User: What surface does this antibody Fv cover on its target, the bacterial small ribosomal subunit protein bS6?

Target: MLTEYEMVTLFHPRLDEEGVEQVSQWLQDRIASLGGEDITVIPWGRRKLAYPIQKQLEATYIQIDFKLDGSRVAELTRAMRIHEDIMRQLVVRKQDL

Starting Fv: VH: EVQLQQSGPELVKPGASVKMSCKASGYTSDNDIVNWVKQSHGKSLEWIGRIYTEIEAAFYNQKFKGKATLTVDKSSRTAHMELRSLTSADSALYFCVRRGYESDDSKLYWGQGTTVTVSS VL: DILLTQSPAILSVSPGERVSFSCRASQSVSSSLHWYQQRTNGSPRLVIKYASTLESGIPSRFSGSGSGTDFTLSINSVESEDIADYYCQQSKADPVTFGGGTKLEIK

Folding the sequences together gives this model.
């Protein structure tokens, strides 16, 4: 029923720590509203990009682990794509290694 | 089917560096994460780190920070691990490990391993 | 780091016997505990994922149980092809860690 995921989210560097926390909380609330469980946030910090995204050379990275019905993952990623401060997201099924 | 081909064995002297490769053949659909694992004499397994190939972000077991560097060449879909300042403690078998998604299930694939022998 | 302790170091059984491998974690890993088989000169292969889920292509004589800190891998009727080293691995928290392994021998 629920599948474990990890999601890596790249935030626009214009966000300060408070802004990142606010958008991070928004993501957590969205995951929960879709029936998500066991939500854990793992910050990666500010890191250089391997290539420019939206003309930026850096991003703030956050990993969010959660359980969610796989049929709801598209709804989550759709909400993220329209958020102006989220430059990229990568969702993978959490797995043994 | 996905297969992971690792570069051949290395015989090197203390203080040198080695760079080994891990190339996937076959289809890999998405979410490309490559893990590296050391297997020492006595068969113990240690996780070295992982790299998210799409965003080229590497994460290390603290034990291997400064020893190992993980990189990826996205154009050739080849992952690399460099080990620096080699000592006899680095003599081991090194595996790359990668999840592949096929039509009916995901599978975890291990390369055949790269043997590193550090001798004076 | 989450320490995984496997015991005993060596299990020696006769063909057809049931055997059980033990893995204990220093803190709860919930069900994020996996089992690998590694034959001599081979690469590890996944046998059981998430404590009790059999990996595709693995014989049904293999099973897993446990949650939290105490986990068991079982083979209900050991065959000669099962001679190998067996490792547990947790994926609950970084760094990923492995147990020290248990060698299975057939008398």
């Amino acid at each position: 029923m629920l599948t474990e995921y990890e999601m890596v989210t790249l935030f626009h560097p214009r966000l300060d720590e408070e802004g990142v926390e606010q958008v991070s909380q928004w993501l957590q609330d969205r995951i929960a509203s879709l029936g998500g469980e066991d939500i854990t946030v793992i910050p990666w910090g500010r890191r250089k990009l391997a290539y420019p995204i939206q003309k930026q050379l850096e991003a703030t990275y956050i990993q969010i682990d959660f359980k969610l019905d796989g049929s709801r993952v598209a709804e989550l990623t759709r909400a993220m794509r329209i958020h102006e401060d989220i430059m990229r997201q990568l969702v993978v099924r959490k797995q043994d290694l | 089917e996905v297969q992971l081909q690792q570069s051949g064995p290395e015989l090197v002297k203390p203080g040198a560096s080695v760079k080994m490769s891990c190339k996937a053949s076959g289809y890999t659909s998405d979410n490309d994460i490559v893990n590296w694992v050391k297997q020492s004499h006595g068969k113990s397994l240690e996780w070295i780190g992982r790299i998210y190939t799409e965003i080229e972000a590497a994460f290390y077991n603290q034990k291997f920070k400064g020893k190992a560097t993980l990189t990826v060449d996205k154009s050739s879909r080849t992952a690399h691990m460099e080990l620096r300042s080699l000592t006899s403690a680095d003599s081991a078998l090194y595996f790359c490990v990668r999840r592949g998604y096929e039509s009916d299930d995901s599978k975890l694939y291990w390369g055949q391993g790269t043997t590193v022998t550090v001798s004076s | 780091d989450i320490l995984l302790t496997q015991s005993p170091a060596i299990l020696s059984v006769s063909p057809g016997e049931r055997v059980s491998f033990s893995c204990r974690a220093s803190q709860s890993v919930s069900s994020s505990l996996h089992w690998y088989q590694q034959r001599t000169n081979g690469s590890p292969r996944l046998v059981i994922k998430y404590a009790s889920t059999l990996e595709s292509g693995i014989p049904s004589r293999f099973s897993g149980s446990g949650s939290g800190t105490d986990f068991t891998l079982s083979i209900n009727s050991v065959e000669s092809e099962d001679i190998a080293d067996y490792y547990c691995q947790q994926s609950k928290a970084d760094p990923v860690t492995f147990g020290g392994g248990t060698k299975l021998e057939i008398k």

Model: It covers a face of the target's sheet, including E6, V8, W44, R88 and L90, and the tail ending in D96 and L97. Heavy CDR-H2 lies across the sheet, while both chains surround the tail. All structures and outcomes here come from computation, not experiment. Numbering runs sequentially along each chain, and residues without a heavy or light label are the target's.

User: As a first step, which way would binding move with heavy N31M/Y52N?

Model: Sharply downward, the prediction says, so the starting design stays. In CDR-H1, heavy N31 touches L90 and V92 and hydrogen-bonds to the V91 backbone. In CDR-H2, heavy Y52 bonds to E6 and rests against L90. The variant has no reliable pose, and either substitution could be responsible.

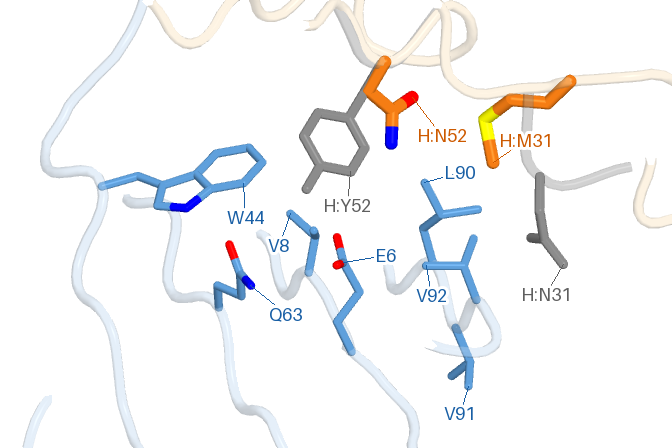
Heavy N31M/Y52N laid onto the earlier pose near E6, L90 and V92, with old side chains gray, new ones orange and target residues blue. Here and below, any dashes link polar atoms that lie close in one sampled model; only those that persist from model to model count as bonds in the text.

User: Would heavy V97F make a stronger or weaker candidate?

Model: Far weaker, as modelled, and it is dropped. Heavy V97, at the base of CDR-H3, touches the target's last residue, L97. With phenylalanine no trustworthy pose emerges, perhaps because the ring crowds the space for the tail.

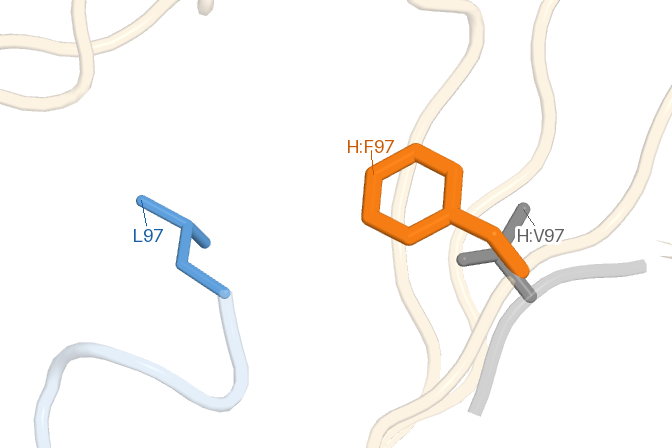
Heavy V97F beside target L97.

User: What would you expect from heavy L108Q with light S32R?

Model: Expect stronger binding; this becomes the best design so far. Heavy 108 in CDR-H3 trades nonpolar contact with L97 for a hydrogen bond to D96. Light S32 in CDR-L1 hardly reaches E4, whereas arginine forms a salt bridge with it and lies along K94. Both give an acidic group a partner, so either could contribute.

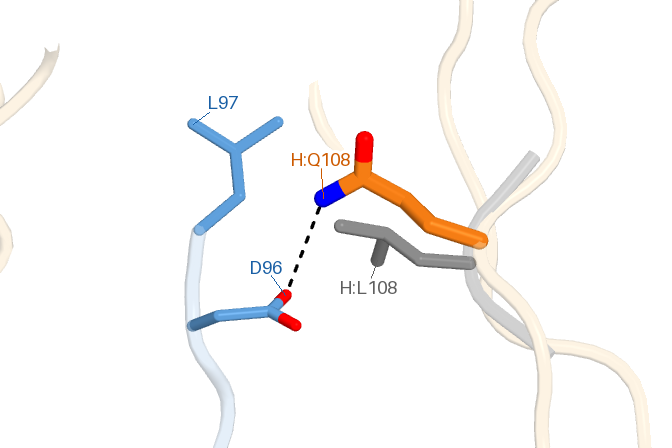
Heavy L108Q with target D96 and L97.

User: If the best design so far acquires heavy I55L, where does binding go?

Model: Predicted binding stays flat, and the substitution is not kept. This CDR-H2 residue retains V8 and L90 and adds contact with R88. Elsewhere, the salt bridge from light R32 to E4 disappears, possibly offsetting any gain.

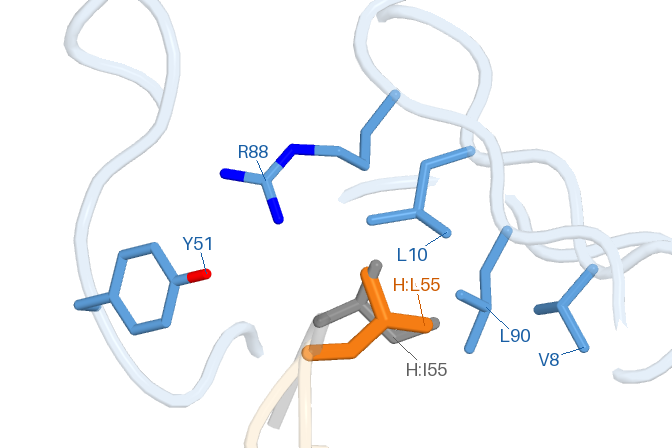
Heavy I55L among V8, R88 and L90.

User: Is light D94Y a stronger or weaker candidate?

Model: Much stronger by prediction, and it is carried forward. The CDR-L3 aspartate has no stable contact, while tyrosine rests on I42 and hydrogen-bonds to Q63. Heavy R50 also gains a salt bridge with E6 and a bond to the L97 backbone. A ring with a polar tip seems well suited to this mixed patch.

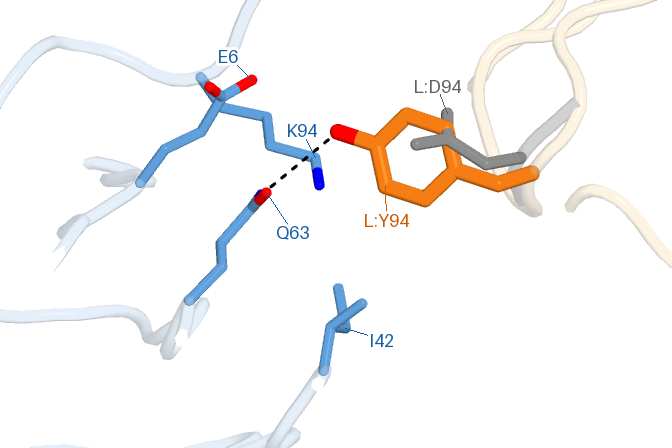
Light D94Y near I42 and Q63, with the old binder laid onto the new pose.

User: What should I expect from heavy I55L/R99N?

Model: Stronger computed binding, and both are kept. Heavy L55 adds L10 to the contacts isoleucine makes with V8, R88 and L90. In CDR-H3, heavy N99 replaces a salt bridge to D96 with a hydrogen bond and touches Q95. Heavy I55L alone was neutral earlier, which hints at the asparagine, but the background has since changed.

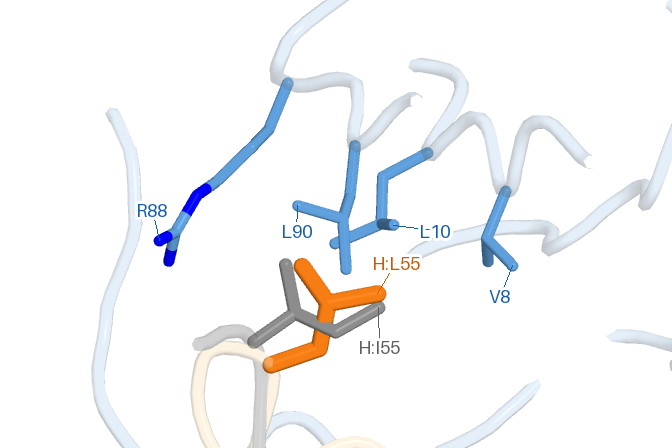
Heavy I55L with V8, L10, R88 and L90.

User: Which direction does heavy Y52L with light H34N take binding?

Model: Downward in the model, so neither stays. Leucine at heavy 52 keeps V8 and W44 but loses L90 and the hydrogen bond to E6, having no hydroxyl to offer. Light N34 in CDR-L1 still bonds to the D96 backbone but lacks the histidine's snug contact there. Either loss may matter.

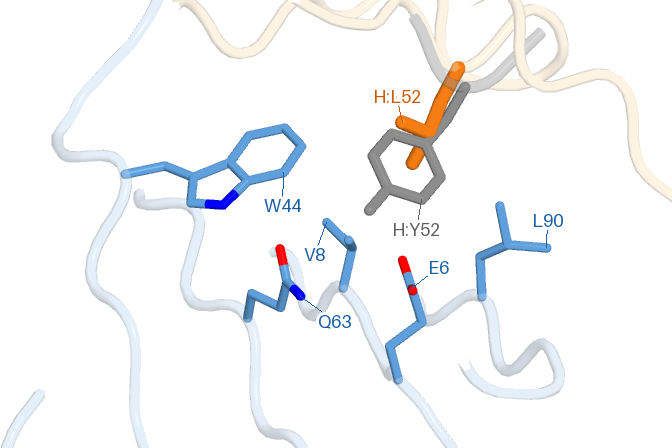
Heavy Y52L near E6, V8, W44 and L90.

User: Stronger or weaker with heavy N31S and light R32H?

Model: Neither; the prediction is equivalent, and the design is unchanged. Heavy S31 gives up V92 and only grazes L90. Light H32 keeps K94 and reaches E4 through a hydrogen bond instead of a salt bridge. It also removes a positive charge beside K94, which may compensate.

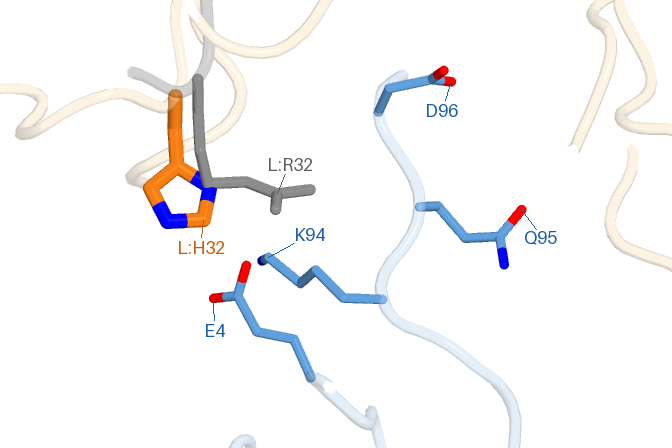
Light R32H with E4, K94 and Q95.

User: What do you expect of heavy E56V with light Y94W?

Model: Expect much weaker binding; the pair is discarded. Heavy V56 in CDR-H2 keeps A50 and adds Y51. Light W94 moves onto W44, abandoning I42 and the bond to Q63. The bulkier ring is the likelier culprit, though this step does not isolate it.

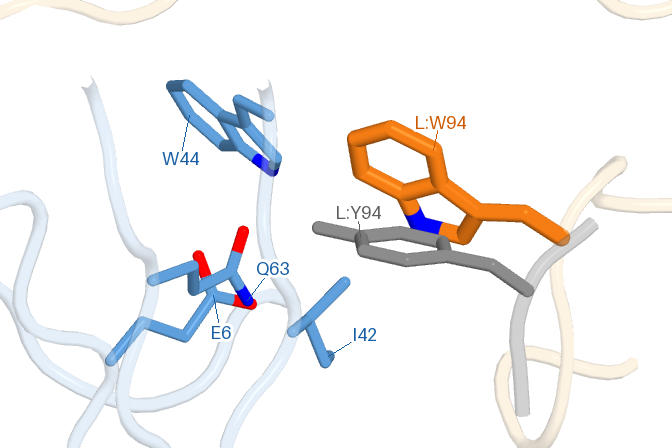
Light Y94W near I42, W44 and Q63.

User: Where would binding move with heavy N99D/Y101L?

Model: Probably nowhere, as computed, so neither is adopted. Heavy D99 bonds to the backbone of D96 and L97 but brings its negative charge close to D96. In CDR-H3, heavy L101 loses the tyrosine's contact with R93. Gains and costs may cancel.

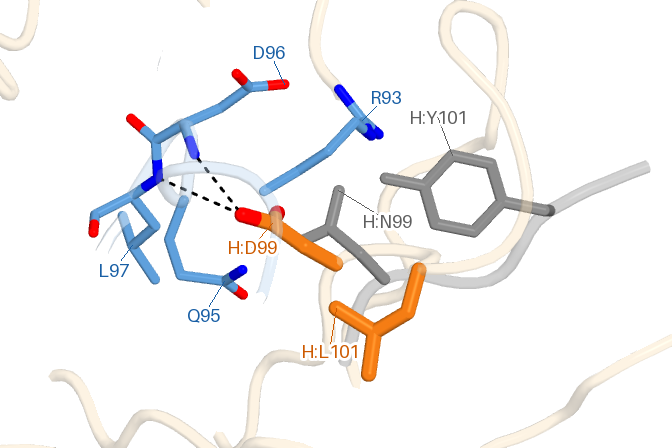
Heavy N99D/Y101L with R93, Q95, D96 and L97.

User: Does heavy E54L/Y101V make a stronger or weaker candidate?

Model: An equivalent one by prediction, and it is set aside. Leucine at heavy 54 in CDR-H2 forfeits the salt bridge to R88 and only brushes the surface. Heavy V101 touches V92 in place of R93. That salt bridge appears dispensable, at least in this pairing.

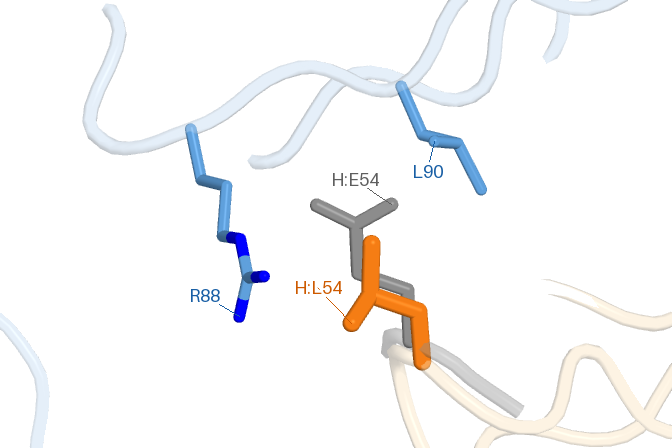
Heavy E54L beside R88 and L90.

User: And your expectation for heavy Y101K/Q108R?

Model: Roughly unchanged predicted binding, so the best design so far stands. Heavy K101 loses R93 and finds no lasting partner. Heavy R108 turns the hydrogen bond with D96 into a salt bridge, but heavy N99 loses its own bond there. The tail may simply be exchanging partners.

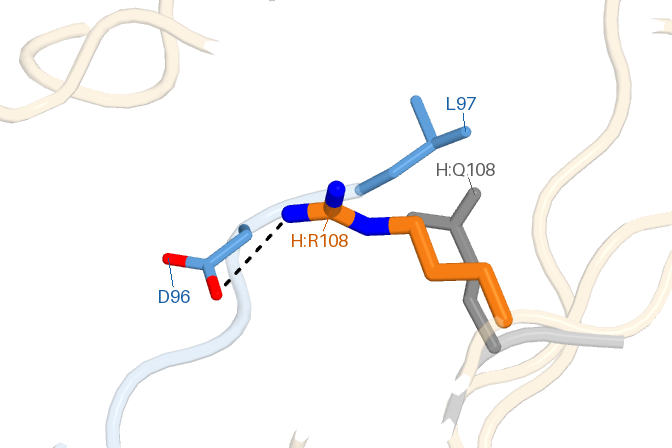
Heavy Q108R with D96 and L97.

User: Which way does binding go with heavy N99L?

Model: Downward, according to the model, and asparagine stays. Leucine still touches Q95 but cannot hydrogen-bond to D96. A nonpolar group probably sits poorly against this polar stretch of the tail.

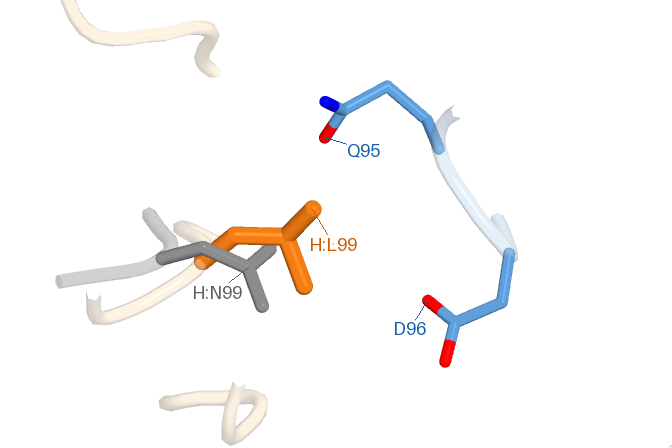
Heavy N99L beside Q95 and D96.

User: Would heavy L55P be stronger or weaker?

Model: Far weaker, it is predicted, so leucine remains. Proline keeps L10 and R88 but loses V8 and L90. It likely covers too little of the hydrophobic patch, and its constrained backbone may distort CDR-H2.

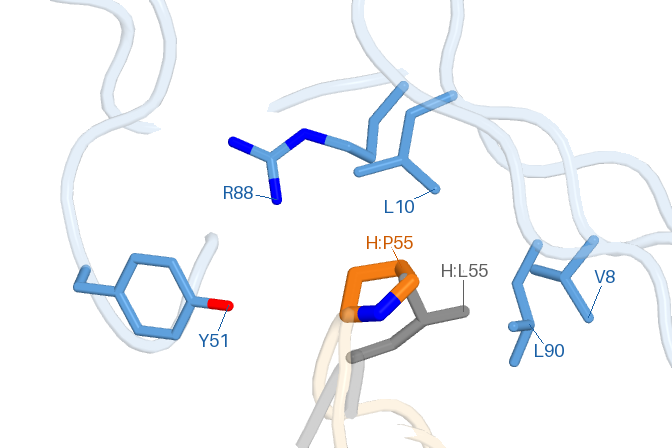
Heavy L55P among V8, L10, R88 and L90.

User: What would you expect with heavy N35F/E56F?

Model: Expect about the same binding; the pair is not retained. Heavy F35 in CDR-H1 adds Q95 to its contact with L97, and heavy F56 adds Y51 to A50. Meanwhile heavy N99 and Q108 lose their bonds to D96, perhaps cancelling the added packing.

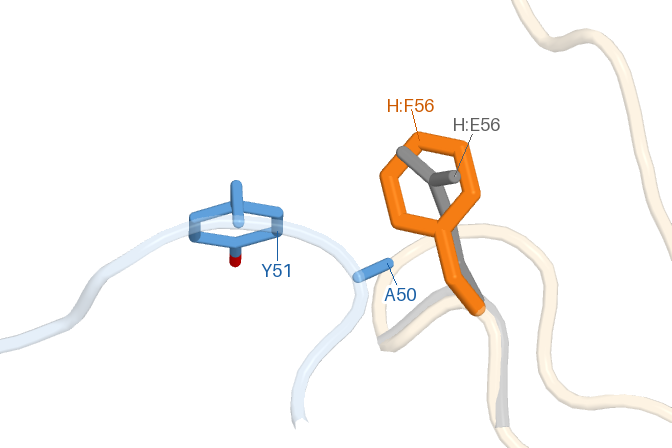
Heavy E56F with A50 and Y51.

User: In which direction would light Y94Q move binding?

Model: The prediction moves downward, so tyrosine stays. Glutamine loses I42 and scarcely meets Q63, forming no hydrogen bond. Polarity alone seems insufficient without the ring's reach and flat surface.

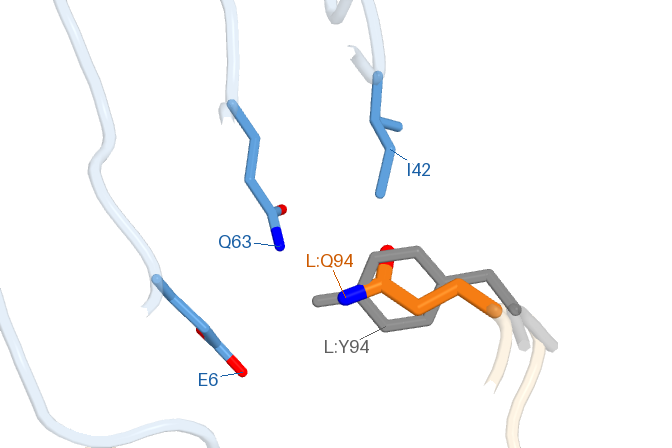
Light Y94Q near I42 and Q63.

User: Is heavy N99Q a stronger or weaker candidate?

Model: Neither, as modelled, and it is not taken up. Glutamine only skims Q95 and D96, while heavy Y101 gains L90 and V92. Since the bond to D96 goes here too, leucine's penalty may reflect its nonpolar character more than that missing bond.

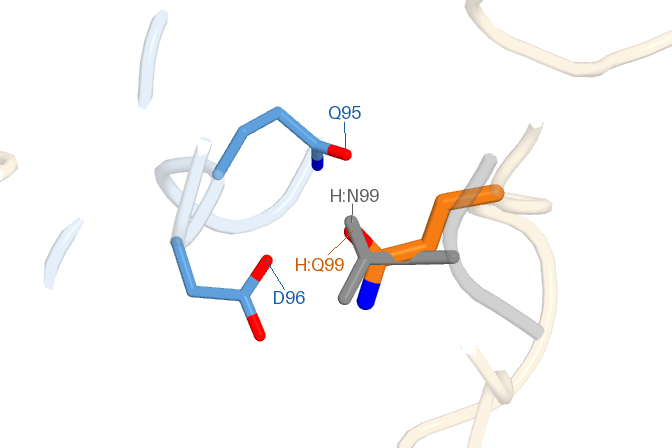
Heavy N99Q beside Q95 and D96.

User: What should I expect from heavy Y52K/A57V?

Model: Much weaker predicted binding, and both are dropped. Heavy K52 forms a salt bridge with E6 and keeps V8 and W44, but loses L90. Heavy V57 in CDR-H2 adds W44 to its contact with Y61. A charge on this largely hydrophobic patch could be costly, or valine could crowd the loop.

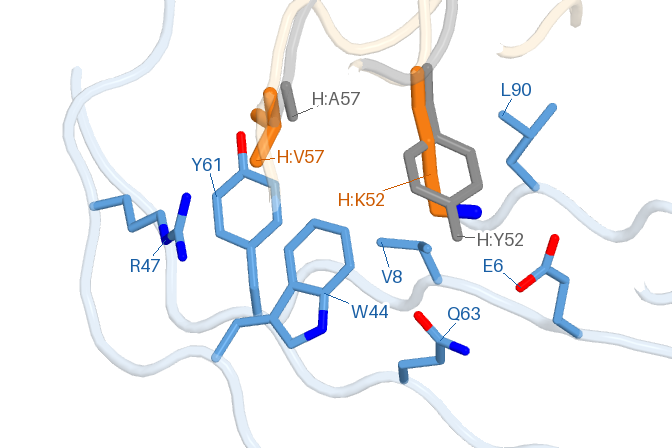
Heavy Y52K/A57V near E6, W44, Y61 and L90.

User: Which design comes out best overall?

Model: The one carrying heavy I55L/R99N/L108Q and light S32R/D94Y. It is predicted to bind far better than the start, with a confidently modelled interface.

Final Fv: VH: EVQLQQSGPELVKPGASVKMSCKASGYTSDNDIVNWVKQSHGKSLEWIGRIYTELEAAFYNQKFKGKATLTVDKSSRTAHMELRSLTSADSALYFCVRNGYESDDSKQYWGQGTTVTVSS VL: DILLTQSPAILSVSPGERVSFSCRASQSVSSRLHWYQQRTNGSPRLVIKYASTLESGIPSRFSGSGSGTDFTLSINSVESEDIADYYCQQSKAYPVTFGGGTKLEIK

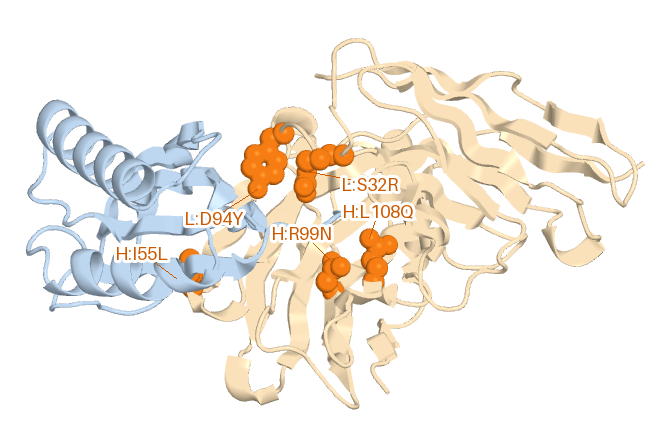
The whole final complex, with the target pale blue, the binder pale orange and side chains that differ from the start as orange spheres.

User: So what does this target want from a binder?

Model: On the sheet, the predictions favor tyrosine at light 94, spanning I42 and Q63, and a branched hydrophobic residue at heavy 55 over V8 and L90. They also favor keeping heavy Y52 beside heavy R50 at E6, although that tyrosine was only ever replaced alongside another substitution.

Around the tail, they favor compact valine at heavy 97 against L97 and polar side chains at heavy 99 and 108 near D96. Light 32 seems to suit arginine or histidine reaching E4. Heavy 54 and 101 look more tolerant, and new salt bridges or extra contacts do not guarantee a gain.

They argue against phenylalanine at heavy 97, proline at heavy 55, leucine at heavy 99, and aspartate, glutamine or probably tryptophan at light 94.